# Side-chain variants of a minibinder against Yersinia FimA

The starting design was a 63-residue minibinder that laid its helix and part of its sheet against FimA, a P pilus assembly protein (pilin) from Yersinia.

Target sequence: MRKFLLALTPAVLLLSAGAQAASNGEIEITASVVAGTCDVALSRNSLDLGNFSAKKLGASPIDKPLADTTGSFTLSLNKCDKPEAVGDKANVIVSGPVVAGTKNIFNGTDGDSGIMLSTSVDKDKYITNGEAVLIATAEATTPAGKTDLTSFDNQSVIFNVGVASHVKDPKVGVIRAPLLFSFSYN

Starting design: GSETIIYSDPNEFVESEDEVRRELEKRGRFTLTEVRDGEDNDEMTYVFTDEDGEEYEVTFRRA

Predicted complex (target, then binder):
């Protein structure tokens, strides 16, 4: 029993709490490749926004990103099948765990703060969980009289991220927002 | 089809979602078509739909 308690160094515990506290504003970004017409590529698989004081978050408007905590990454499409018709859309569905009571503050941990996303097309429009983000629309190419369509290959969008709180006095803790980007046609 | 997956940290969420996608790829061409919010709990439901319109729902619940 006591020798087993030494093994119990679960202390270990499980323990790993230290590792979890290494970053307060980390985004873990995961691309999802689904059966379909394009692969999704990300310029990075993670983005560390650093540490933020609860006091600074609490002094800022709720449900809005803290102005000096922004980061960005690029999403691009590759290995795309040809679009079928003019006007066809290449979208990416953005999803992940959110802060309870919100639809656009992403956090996989149990906290009151998280990550809000927008694109460079409209930096003040914050993406909601499950929203389809337009990447590209198929257009006819020249020369006239041919049914060639623009490829979705190498079309891209820049995502902007920032830290926000849902409440005035957010809990201190680690923000870890796993984000999934799933290609969606039309 | 449906299932519920309980996760205790973000890594478990990512690993579980990846495993679901891999299993669905064996069954057909499933794509994510909807994400539903849960009630006041830390739940959300992913709806995967195949080319025939059949749906497979996966609910992720935070432990």
């Amino acid at each position: 029993m006591r020798k087993f308690l030494l093994a119990l160094t679960p202390a270990v515990l499980l323990l790993s709490a230290g590792a979890q506290a290494a970053s307060n504003g980390e985004i873990e970004i995961t691309a999802s490749v689904v059966a379909g017409t394009c692969d999704v590529a990300l310029s990075r698989n993670s983005l560390d926004l650093g540490n933020f004081s609860a006091k600074k978050l609490g002094a800022s408007p709720i449900d809005k990103p803290l102005a000096d905590t922004t980061g960005s990454f690029t999403l691009s499409l590759n290995k795309c099948d040809k679009p079928e018709a003019v006007g066809d859309k290449a979208n990416v569905i953005v999803s992940g765990p959110v802060v309870a009571g919100t639809k656009n503050i992403f956090n996989g941990t149990d906290g009151d703060s998280g990550i809000m996303l927008s694109t460079s097309v409209d930096k003040d429009k914050y993406i909601t969980n499950g929203e389809a983000v337009l990447i590209a629309t198929a257009e006819a190419t020249t020369p006239a009289g041919k049914t060639d369509l623009t490829s979705f290959d190498n079309q891209s969008v820049i995502f902007n991220v920032g830290v926000a709180s849902h409440v005035k006095d957010p809990k201190v803790g680690v923000i870890r927002a796993p984000l999934l980007f799933s290609f969606s046609y039309n | 089809g449906s299932e519920t997956i309980i996760y205790s940290d973000p890594n478990e969420f990512v690993e579980s979602e990846d495993e679901v996608r891999r299993e669905l790829e064996k069954r057909g061409r499933f794509t994510l078509t909807e994400v539903r919010d849960g009630e006041d709990n830390d739940e959300m439901t992913y709806v995967f739909t195949d080319e025939d319109g059949e749906e497979y729902e996966v609910t992720f619940r935070r432990a």

On the binder's helix, P10, F13 and V14 gathered around target P178. From the sheet, L32 and Y46 met target strands, while M44 and R62 reached target loops. Residues belong to the binder unless assigned to the target. All structures were predicted, and every judgment of binding was computed from them, not measured.

(1) N11->D + D37->N changed a helix residue hydrogen-bonded to target R176 and a strand residue salt-bridged to target K103. The pair was expected to help, and the variant became the current lead. In a shifted pose, D11 formed a salt bridge with target R176, though near the like charge of target E28. N37 lay against target K103 and hydrogen-bonded to the backbone and side chain of target N129. Either edit could have supplied the gain.

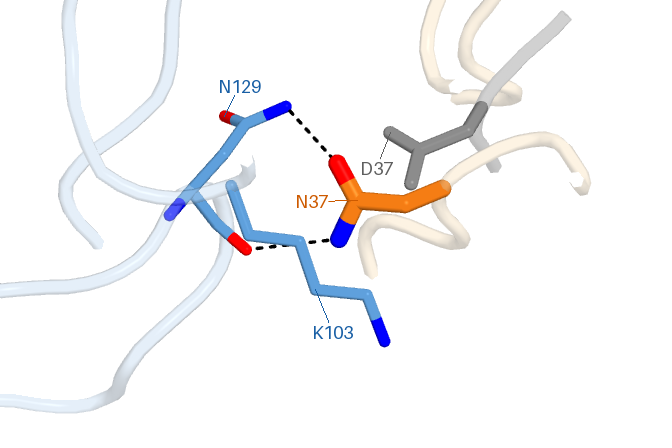
D37->N beside target K103 and N129, with the old side chain gray, the new one orange and target residues blue. Each close-up shows one of several predicted models, with close polar atoms joined by dashes; the text goes by what most predictions agree on, which may be fewer bonds.

(2) P10->H + L32->Y replaced the helix proline resting on target G108, T109, R176 and P178, and the strand leucine on target S182. This was expected to hurt badly. No reliable pose emerged, perhaps because one or both rings were too bulky.

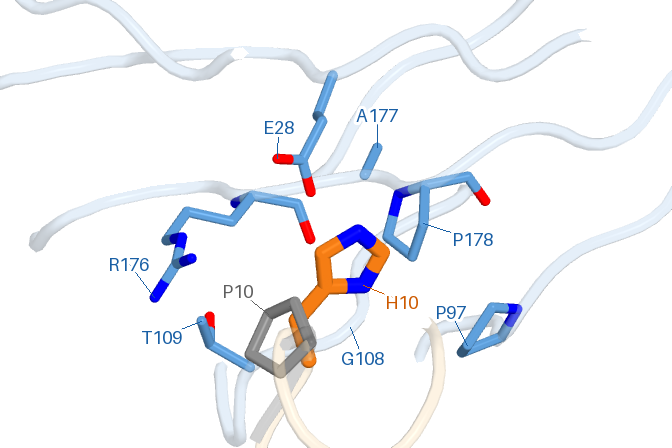
P10->H overlaid on the earlier pose, near target G108, T109, R176 and P178.

(3) R21->I altered a helix arginine that touched target P10 in the current lead. Little change in binding was expected, and the edit was not kept. Isoleucine met target V34 instead, apparently trading one nonpolar contact for another.

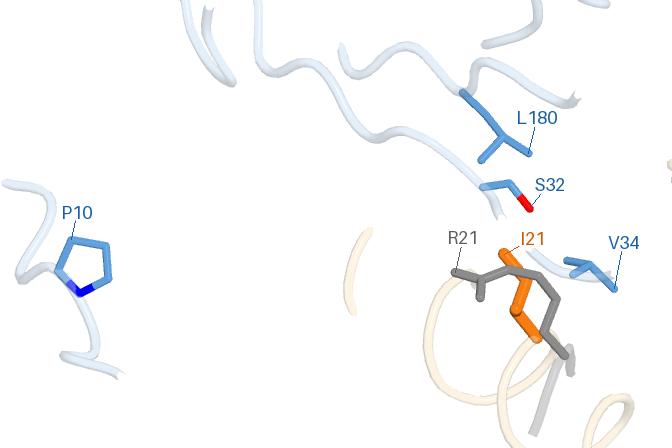
R21->I with target P10, S32, V34 and L180.

(4) V20->L + N41->D edited a helix valine with no consistent target contact and a loop asparagine hydrogen-bonded to the backbone of target T102. The expected effect was about neutral, so the current lead stayed. The binder shifted, bringing L20 onto target L5 and R29 onto target A35, while D41 found no lasting partner. Gains and losses may have cancelled.

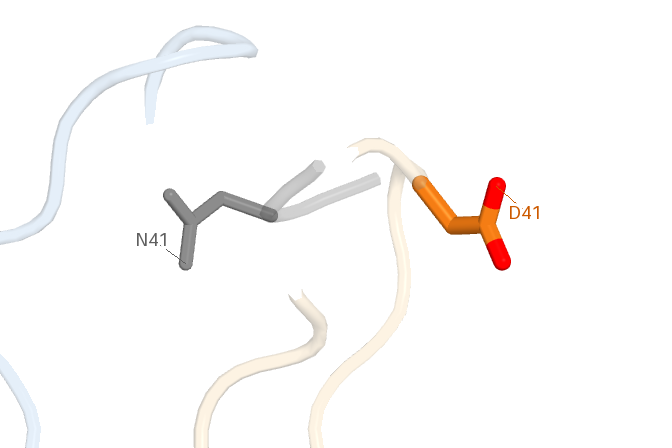
N41->D, with the old binder overlaid on the new pose and no target residue close enough to draw.

(5) R21->T returned to the arginine beside target P10. It was expected to hurt. T21 and F48 both gained contact with target V34, so the contacts do not readily explain the loss. Since isoleucine was tolerated, the position may need more hydrocarbon than threonine offers.

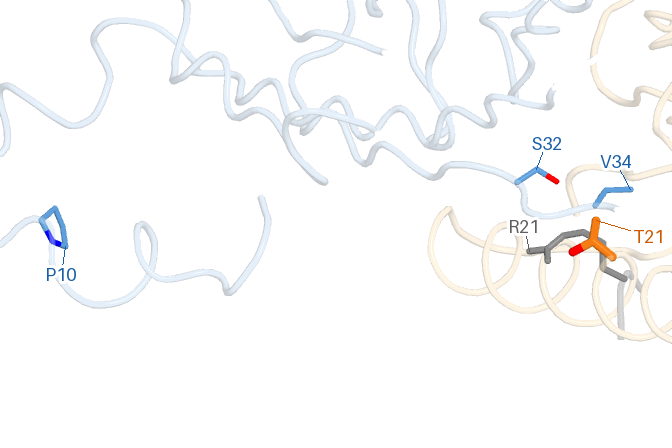
R21->T with target P10, S32 and V34.

(6) M44->K replaced the strand methionine lying over target G96 and P97. The edit was expected to hurt severely, and the binder could not be placed with confidence. Lysine is similarly long and flexible, which suggests that its charge was unwelcome on this uncharged patch.

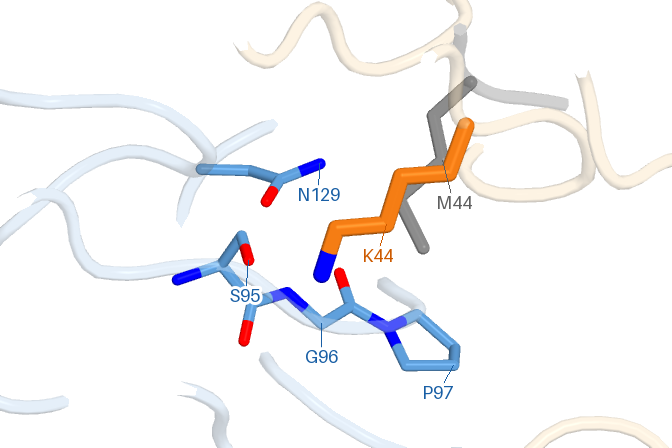
M44->K overlaid on the earlier pose, near target S95, G96, P97 and N129.

(7) F13->S + M44->H changed the helix ring spanning target P97 and P178, along with the methionine on target G96 and P97. Together they were expected to hurt greatly, leaving no dependable pose. Loss of nonpolar cover over the prolines was a plausible cause, though neither edit was tested alone.

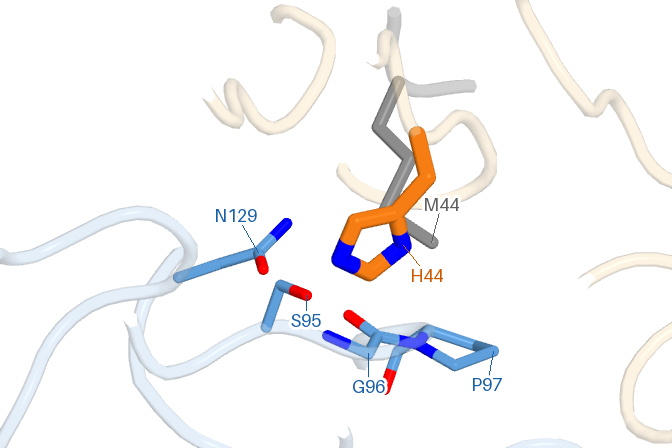
M44->H overlaid on the earlier pose, near target S95, G96, P97 and N129.

(8) L32->W enlarged the strand residue touching target S182. This was expected to hurt a great deal, and the binder's placement became uncertain. The indole probably could not fit against the target strand, consistent with the tyrosine-bearing variant 2.

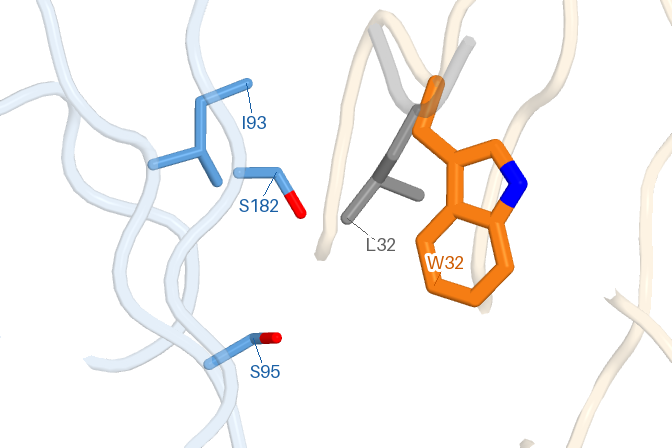
L32->W overlaid on the earlier pose, near target I93, S95 and S182.

(9) P10->A exchanged the helix proline that sat against target G108, T109, R176 and P178. Expected to help, it was carried into the current lead. A10 retained those contacts except target T109 and made a backbone-to-backbone hydrogen bond with target G108; elsewhere, R21 reached target V34. Alanine has the backbone NH that proline lacks, which may have allowed the bond without adding bulk.

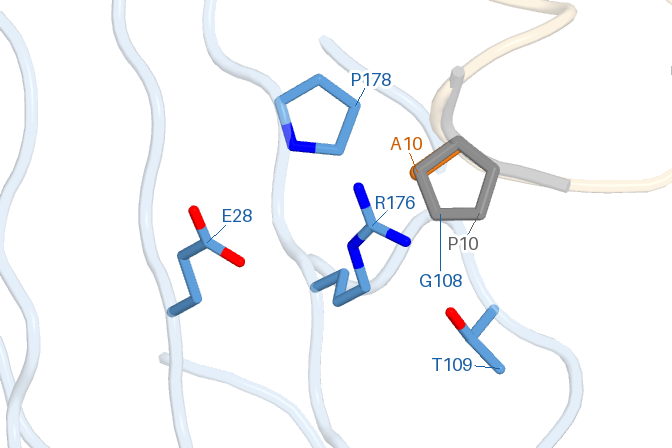
P10->A with target G108, T109, R176 and P178.

(10) F13->T + E34->M replaced the phenylalanine on target P97 and P178 and a strand glutamate with no regular target partner. The combination was expected to hurt heavily, and it gave no trustworthy pose. As in variant 7, removal of the ring was a likely cause, but the accompanying edit could not be cleared.

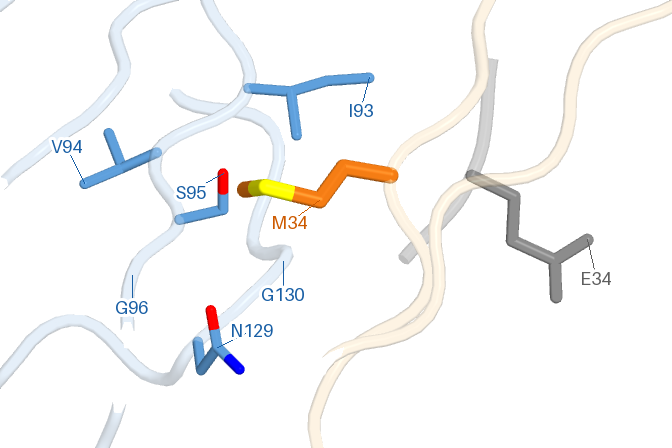
E34->M overlaid on the earlier pose, near target I93, S95, N129 and G130.

(11) Y7->F removed the hydroxyl from a first-strand tyrosine resting on target P97. It was expected to make little difference and was not retained. Phenylalanine kept the contact, suggesting that the ring was sufficient.

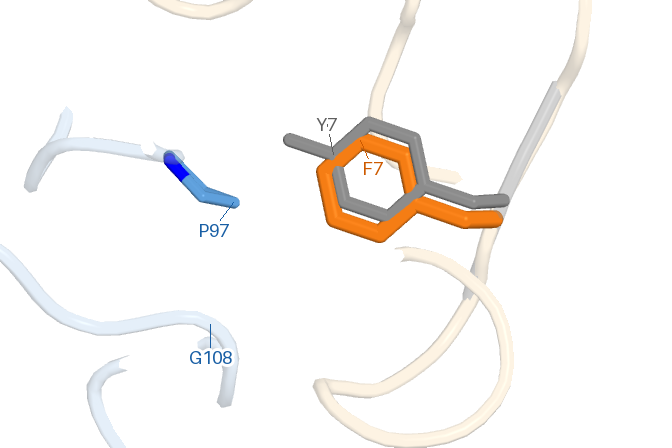
Y7->F with target P97 and G108.

(12) R62->K changed the last-strand arginine hydrogen-bonded to the backbone of target V98, N107 and G108. The substitution was expected to hurt. Lysine bonded to the backbone of target V98, N107 and T109, and R21 lost touch with target V34. Charge alone seemed insufficient, perhaps because arginine's broad, flat guanidinium group better spans the loop's carbonyls.

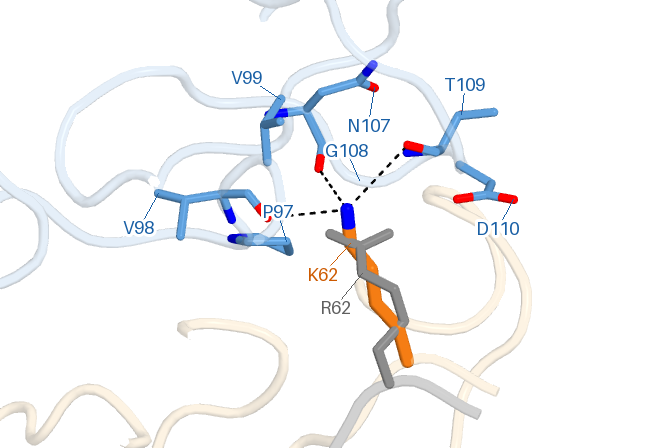
R62->K with target V98, N107, G108 and T109.

(13) V14->K + M44->I altered the helix valine on target P178 and the methionine on target G96 and P97. These edits were expected to hurt sharply, and no pose was credible. A charge beside the target proline, a branched side chain in place of flexible methionine, or both may have disrupted the packing.

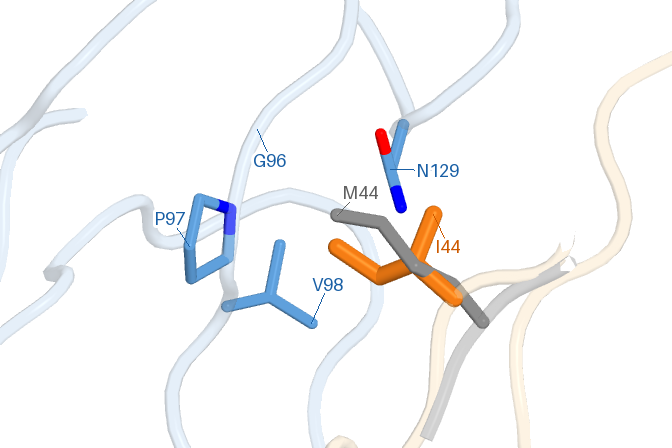
M44->I overlaid on the earlier pose, near target G96, P97, V98 and N129.

(14) N41->T edited the loop asparagine, which by then simply leaned on target T102. Threonine was expected to help and joined the current lead. It preserved that contact and hydrogen-bonded to the backbone of target V99, G101 and T102. Its short side chain probably suited this loop because a hydroxyl can both donate and accept hydrogen bonds, unlike the carboxylate of variant 4.

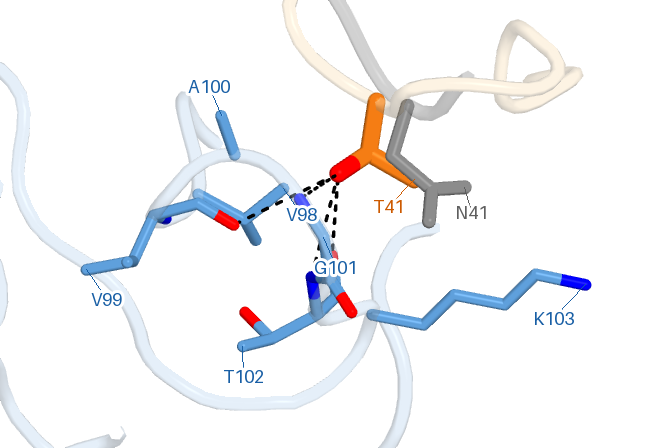
N41->T with target V99, A100, G101 and T102.

(15) N37->D restored the starting aspartate where asparagine touched target K103 and hydrogen-bonded to target N129. The reversal was expected to hurt greatly. D37 regained the salt bridge with target K103 but lost the bonds to target N129. Although T41 gained contact with target A100, its bond to target V99 disappeared, as did the D40 backbone bond to target G101 and the V35 contact with target S95. The neutral amide apparently steadied this whole region, implying that it had contributed in variant 1.

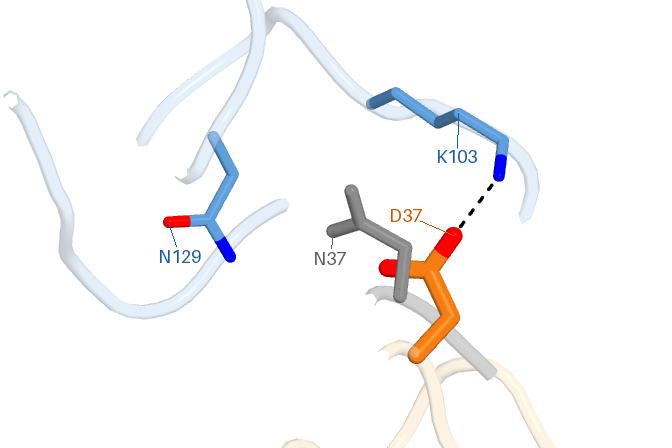
N37->D with target K103 and N129.

(16) T33->S + R62->F changed a strand threonine that only grazed target I93 and the arginine then bonded to the backbone of target V98, N107, G108 and T109. The pair was expected to hurt severely, with no convincing pose. R62->F was the likelier cause, since a phenyl ring cannot supply those bonds, but it was not isolated.

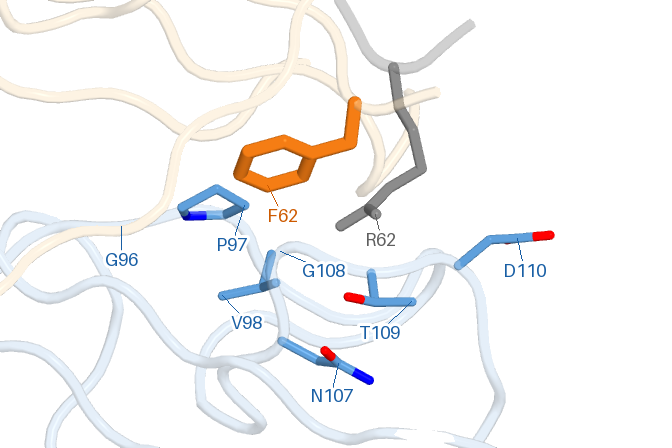
R62->F overlaid on the earlier pose, near target V98, N107, G108 and T109.

Variant 14 ranked best overall. It carried P10->A + N11->D + D37->N + N41->T and was predicted to bind far better than the start, with a confidently modelled interface.

Final design: GSETIIYSDADEFVESEDEVRRELEKRGRFTLTEVRNGEDTDEMTYVFTDEDGEEYEVTFRRA

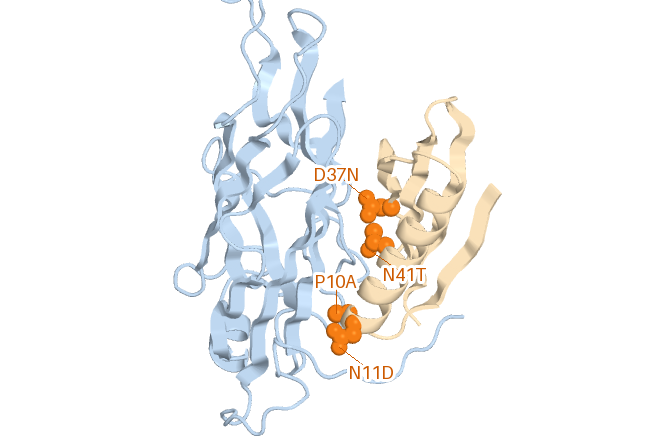
The final complex, with the target pale blue, the binder pale orange and side chains that differ from the start as orange spheres.

The predictions favored a nonpolar centre over target G96, P97 and P178, supplied by F13, V14, M44 and a ring at position 7, although the evidence for F13 and V14 came only from paired edits. Around it, they favored hydrogen bonds to the target's loop backbones: alanine at 10 for target G108, a neutral amide at 37 for target N129, threonine at 41 for target V99, G101 and T102, and arginine at 62 for target V98 and N107 to T109. The value of D11 remained unresolved, and in the final model it lay against target F4. Position 21 accepted arginine or isoleucine more readily than threonine. The predictions disfavored lysine at 44 or 62, large aromatics at 32, and aspartate at 37, despite the salt bridge it offered.